Designing a minibinder for an MGMT family protein

The target is an MGMT family protein from Hyphomicrobiales.

Target sequence: MASEQTERMVRLLAYVARNKATITYGEFAGIVGGMIARGAGQKLTKELAPHCREQGLPPLWALVVNAGTGQSSDPEVTPADLAHCYSFKWKAPQD

Starting binder sequence: SEEEKEKKKVKKALRKALRKLIKDIRKGKLSEDELNKKLLKIFDKFGALVFKLGIFDEFPPDEQGLIRLMFRAAADHEGIPVN

In silico complex, binder last:
Amino acid sequence: MASEQTERMVRLLAYVARNKATITYGEFAGIVGGMIARGAGQKLTKELAPHCREQGLPPLWALVVNAGTGQSSDPEVTPADLAHCYSFKWKAPQD
Amino acid sequence: SEEEKEKKKVKKALRKALRKLIKDIRKGKLSEDELNKKLLKIFDKFGALVFKLGIFDEFPPDEQGLIRLMFRAAADHEGIPVN
């Protein structure tokens, strides 16, 4: 159902969350591929966020931040969103 | 200079390792534990050299992202706080 790009976004951001870290828009776009940094916000809003809501995942888009400010460009993102990502119980693939 | 030769050699080797890791990430074949192990291996070989040589800013954003995650993974592994 989800695109390969959406799945790459989730896997990368799950790892970022596991390490209680953040990632910049430029870093995120470059690692995931198929987008430039300027377009990453649109991908997060239009593709990642609906996917996370549908799958019961935490708000992973909160982990993507501006290099200059260290904060998300999304004004709706709060410290609670980060805490949710960092406390979420992630499963390692088995079998 | 000898320092510049060392920087060029380290940058080339580190970029090769990082580019391979990005390919593996995009293929979707790495679990989070496997990604963590690979980043720690890169840290063991290159971490001190990146710091000593001050070369972080010379990498493109995608490689910088992995370097930052590498240092974060190493700090968590050793219990050392990071910014």

Every structure and binding outcome here is a computer prediction, and none has been measured.

1. Could E32K weaken the interaction with the target? Yes, it likely weakens it greatly. Glu32, in the binder's second helix, rests against the target's Ala14 and Tyr15. With lysine there, no reliable binding arrangement emerges. The target's Arg11 and Arg18 lie nearby and may repel the new positive charge. The starting design stays.

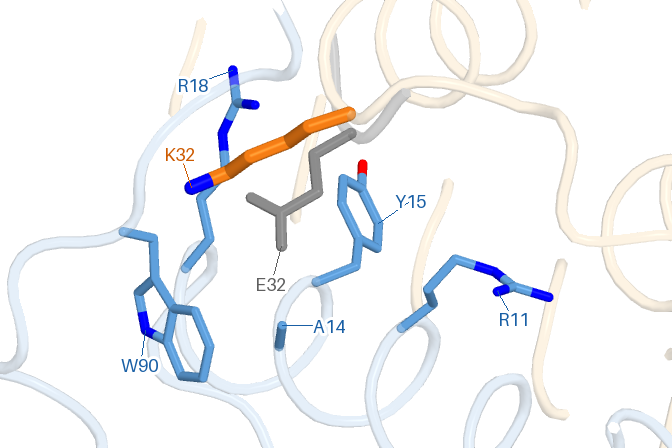
E32K laid onto the earlier pose near target Arg11, Ala14, Tyr15 and Arg18, with the old side chain gray, the new one orange and target residues blue. Each close-up shows one of several predicted models, with close polar atoms joined by dashes; a bond that most other predictions lack is treated as absent in the text.

2. What does D33N do to target engagement? Probably little. The binder's Asp33 forms a salt bridge with the target's Arg18, and asparagine replaces it with a hydrogen bond. A neutral polar partner seems sufficient, but the change is not kept.

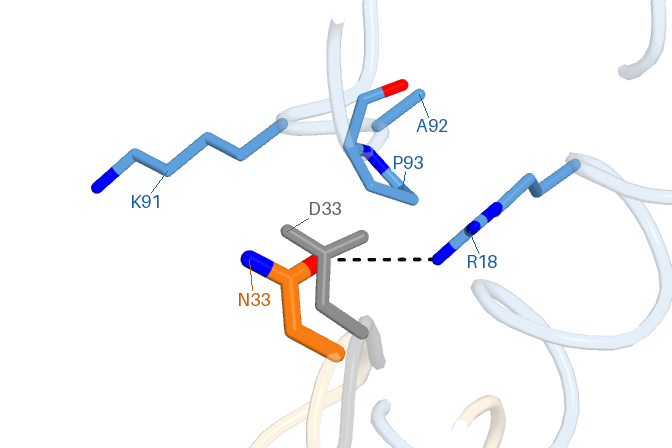
D33N beside target Arg18.

3. Does the variant with R26A and E32F bind less well than the best design so far? Yes, far less well by prediction, and its placement becomes uncertain. Arg26, in the binder's first helix, touches the target's Arg8 and hydrogen-bonds to the backbone of Gly30 and Ile31. Alanine's side chain cannot make such bonds, while phenylalanine at binder position 32 trades an acid for a bulky ring. Either change could be responsible, and both are dropped.

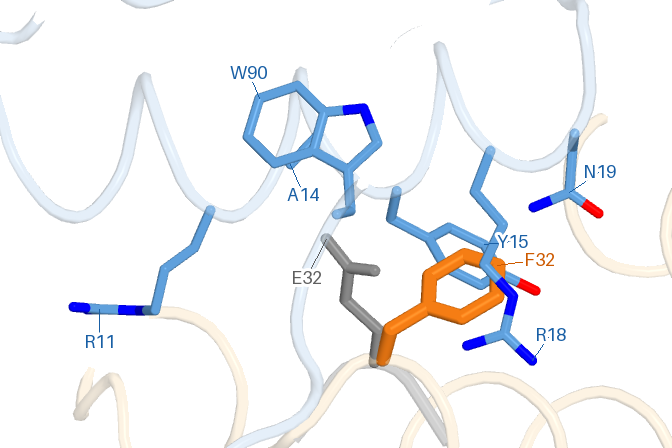
E32F laid onto the earlier pose near target Ala14, Tyr15 and Arg18.

4. Could R26Q together with D62E weaken the interaction? Unlikely; the pair should strengthen it. The binder's Gln26 keeps the hydrogen bonds to the backbone of target Gly30 and Ile31, and lies against Ile31 and Val32 instead of Arg8. In the binder's third helix, Asp62 touches target Gly30 and Ile31, whereas Glu62 here touches only Gly30. Removing a positive charge beside the target's Arg8 may help, but neither change is tested alone. Both carry forward.

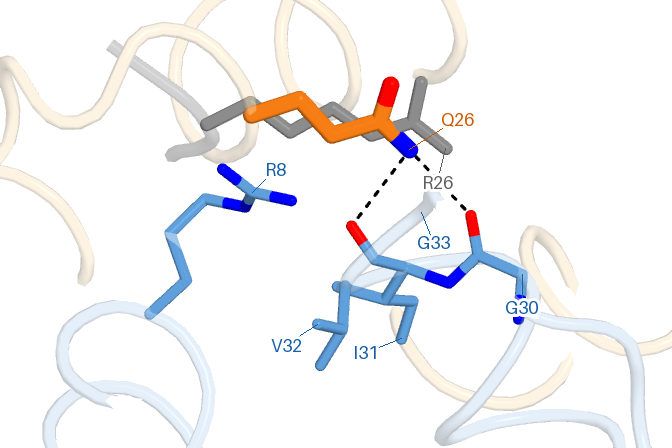
R26Q among target Arg8, Gly30, Ile31 and Val32.

5. What is the consequence of L66K for engagement? Probably much weaker engagement. Leu66, in the binder's third helix, makes a hydrophobic contact with the target's Ile31. The lysine variant cannot be placed with confidence, plausibly because burying a charge against that side chain is costly. Leucine stays.

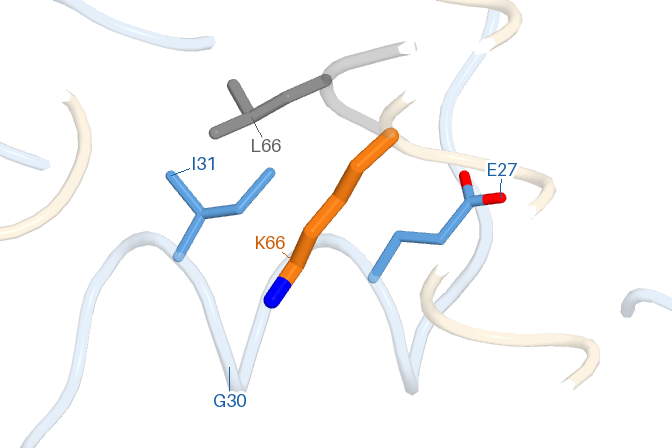
L66K laid onto the earlier pose near target Glu27, Gly30 and Ile31.

6. Does the A13G variant bind less well than the best design so far? No, it is predicted to bind about as well. Position 13, in the binder's first helix, has no lasting contact with the target as either residue. Glycine can destabilize a helix, but no cost shows here. Alanine is retained.

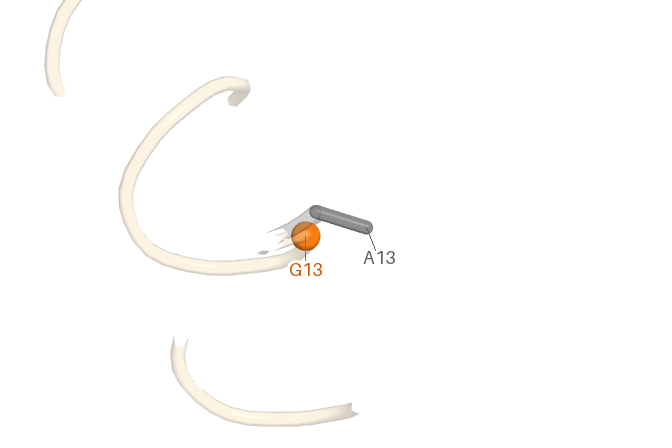
A13G, with no target residue close enough to draw.

7. Could D33N weaken the interaction now that the binder carries Gln26 and Glu62? Unlikely; it should stay similar. Again, a hydrogen bond to the target's Arg18 stands in for the salt bridge, suggesting that this charge is dispensable in both backgrounds. The binder keeps Asp33.

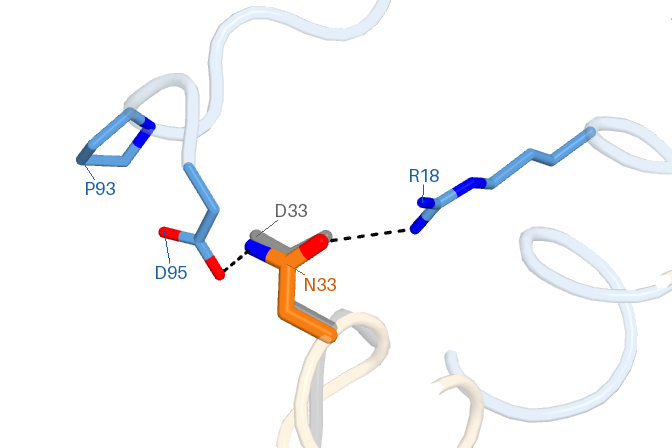
D33N near target Arg18, Pro93 and Asp95.

8. How does G28L affect engagement? It probably strengthens it. Gly28, in the loop after the binder's first helix, only grazes the target's Arg8 and Arg11. Leucine nestles against target Glu4, Glu7, Arg8 and Arg11, and its backbone hydrogen-bonds to Arg11. The binder's Gln26 also gains contact with Arg8. These charged target residues have nonpolar stems, which leucine likely covers. This variant becomes the best design so far.

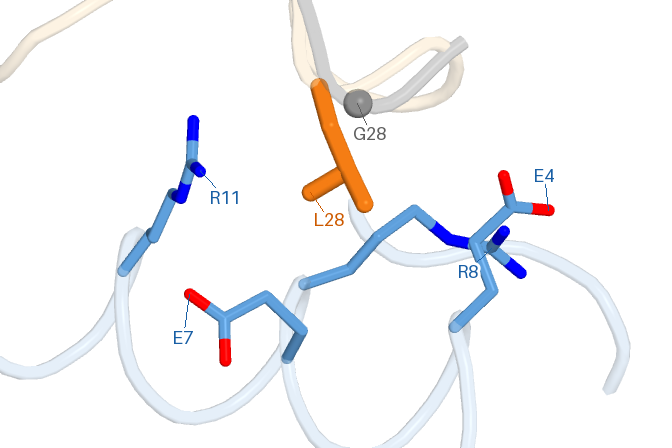
G28L beside target Glu4, Glu7, Arg8 and Arg11.

9. Does the N36T variant bind less well than the best design so far? No, about as well in the model. Asn36, in the binder's second helix, both leans on and hydrogen-bonds to the target's Tyr15, and threonine keeps only the bond. Elsewhere, binder Gln26 loses its bond to target Gly30 and its packing against Ile31, and binder Glu32 loses touch with target Ala14. These losses appear tolerable, but the change is not adopted.

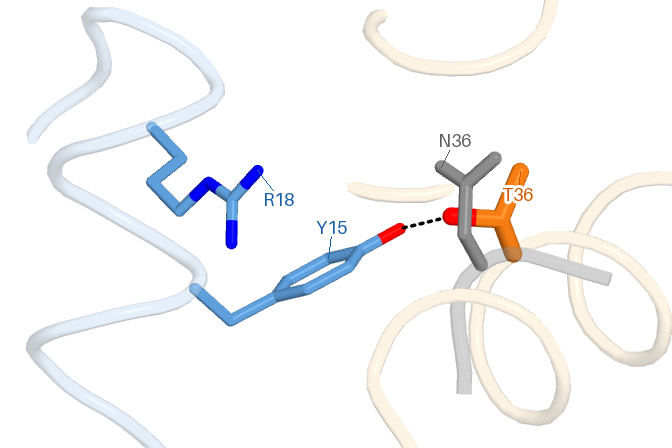
N36T near target Tyr15 and Arg18.

10. Could L35M weaken the interaction? Unlikely; it should stay similar. Leucine and methionine at this position in the binder's second helix both sit against the target's Tyr15. Either hydrophobic side chain seems to suit the ring, and Leu35 remains.

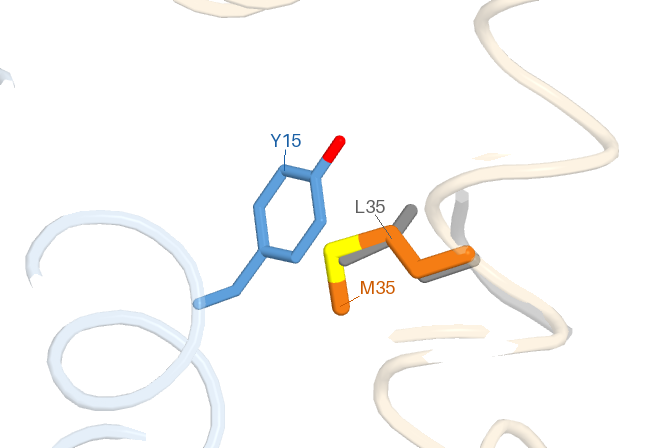
L35M beside target Tyr15.

11. What do A13G and H77V together do to engagement? Probably little. Neither binder position, in the first and third helices respectively, holds a steady contact with the target before or after, which fits the result. Neither change is kept.

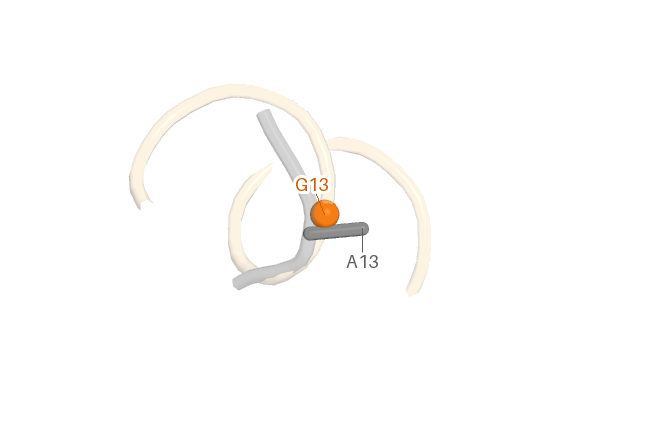
A13G, with no target residue within drawing range.

12. Does the R72H variant bind less well than the best design so far? No, it is expected to do about as well. Arg72, in the binder's third helix, touches the target's Asn19 and hydrogen-bonds to the backbone of Asn19 and Lys20. Histidine gives up those bonds and rests against target Asn19 and Ala21. The new packing may compensate, or the bonds may matter little. Arginine stays.

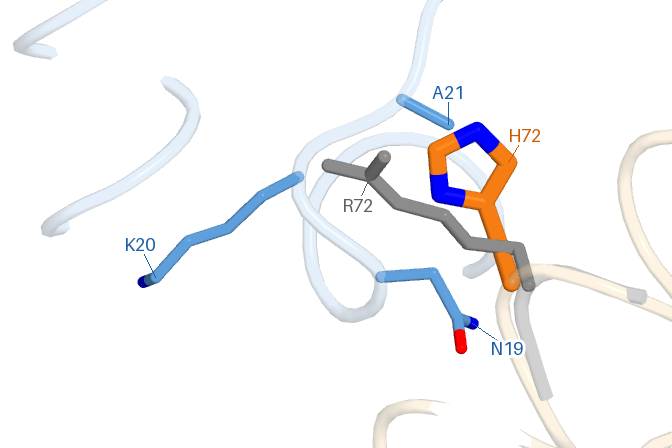
R72H near target Asn19, Lys20 and Ala21.

13. Could L35K together with D76A weaken the interaction? Yes, they likely weaken it greatly. The binder shifts to a different pose, losing Leu35's contact with the target's Tyr15 and Asp76's faint contact with the target's Asn19. Neither new residue touches the target steadily. Since methionine is tolerated at position 35, lysine's charge is a plausible cause, though D76A cannot be excluded. Both are discarded.

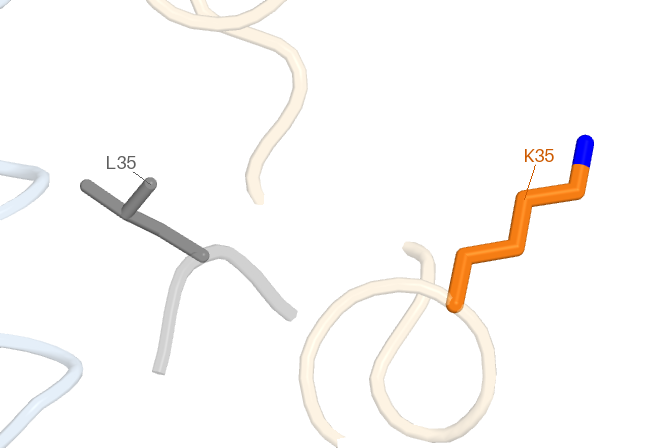
L35K, with the old binder laid onto the new pose and no target residue close enough to draw.

14. What is the consequence of Q26W for engagement? Probably much weaker engagement. Like glutamine, the binder's Trp26 touches target Arg8 and Val32 and hydrogen-bonds to Arg8 and the Ile31 backbone. It gains contact with target Gly33 but loses the bond to Gly30 and the packing against Ile31. Those same losses are tolerated with N36T, so contacts alone do not explain the drop. The large, rigid ring may fit poorly. Gln26 stays.

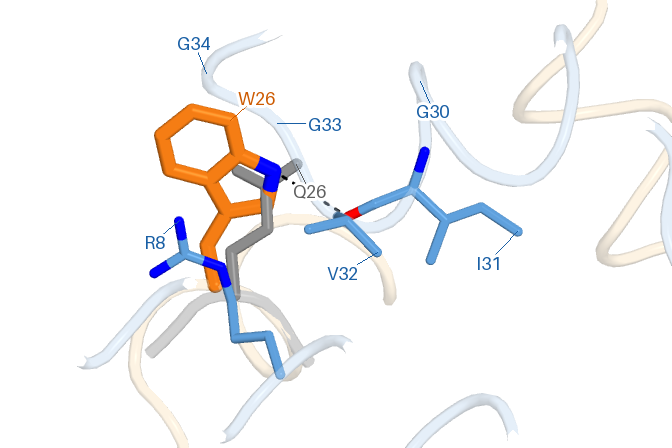
Q26W among target Arg8, Gly30, Ile31, Val32 and Gly33.

15. Does the G65H variant bind less well than the best design so far? Yes, predicted binding is far poorer, with no dependable placement on the target. Gly65, in the binder's third helix, just brushes the target's Glu27. The helix likely passes too close to the target here to leave room for a ring. Glycine is retained.

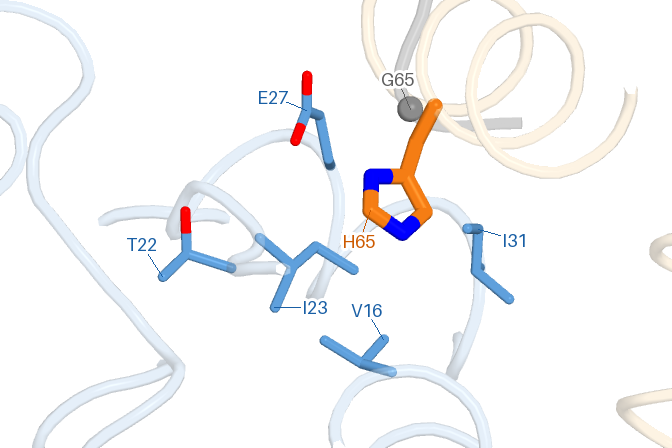
G65H laid onto the earlier pose near target Val16, Ile23, Glu27 and Ile31.

16. Could L28H together with L69R weaken the interaction? Yes, they likely weaken it greatly. The binder's Leu28 covers the target patch from Glu4 to Arg11, and its Leu69 sits against target Tyr15 and Val16. The variant adopts another pose, in which neither replacement holds a contact. Both changes make a hydrophobic side chain polar, so either could be the cause, and neither is kept.

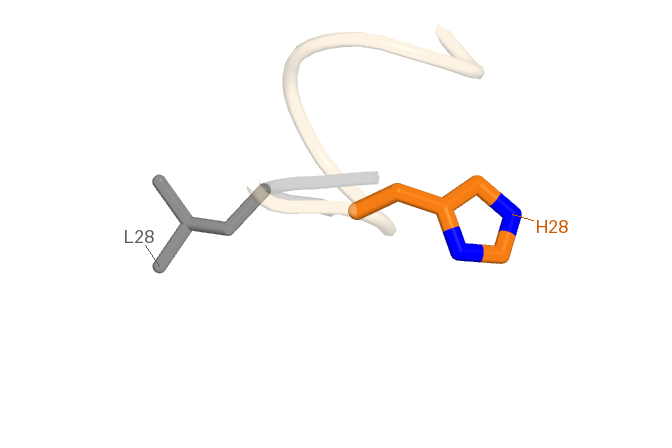
L28H, with the old binder laid onto the new pose and no target residue near enough to show.

The best design overall is variant 8, which carries R26Q, G28L and D62E. It is predicted to bind far better than the starting design, with a confidently modelled interface.

Final binder sequence: SEEEKEKKKVKKALRKALRKLIKDIQKLKLSEDELNKKLLKIFDKFGALVFKLGIFDEFPPEEQGLIRLMFRAAADHEGIPVN

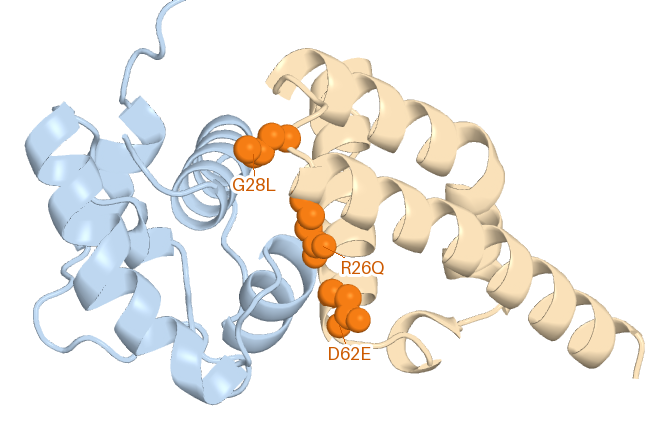
The final complex, with the target pale blue, the binder pale orange and the side chains that differ from the start as orange spheres.

The predictions favor hydrophobic cover for the target's Tyr15, Val16 and Ile31, supplied by the binder's Ile25, Leu35, Leu39, Leu66 and Leu69, with methionine also acceptable at 35. They favor leucine at binder position 28 against the target's first helix, and glutamine at 26, adopted alongside Glu62, to hydrogen-bond with the target backbone.

Polar contacts complete the modelled interface. In the final design, binder Glu32 and Asp33 pair with target Arg18, and binder Arg68 pairs with target Glu27, although Arg68 is never varied. Binder positions 33, 36 and 72 tolerate asparagine, threonine and histidine respectively.

The predictions argue against lysine at binder positions 32 and 66, tryptophan at 26 and histidine in place of Gly65. They also disfavor positive charges at 35 and 69, alanine at 26, histidine at 28 and phenylalanine at 32, though the evidence for these comes only from paired changes.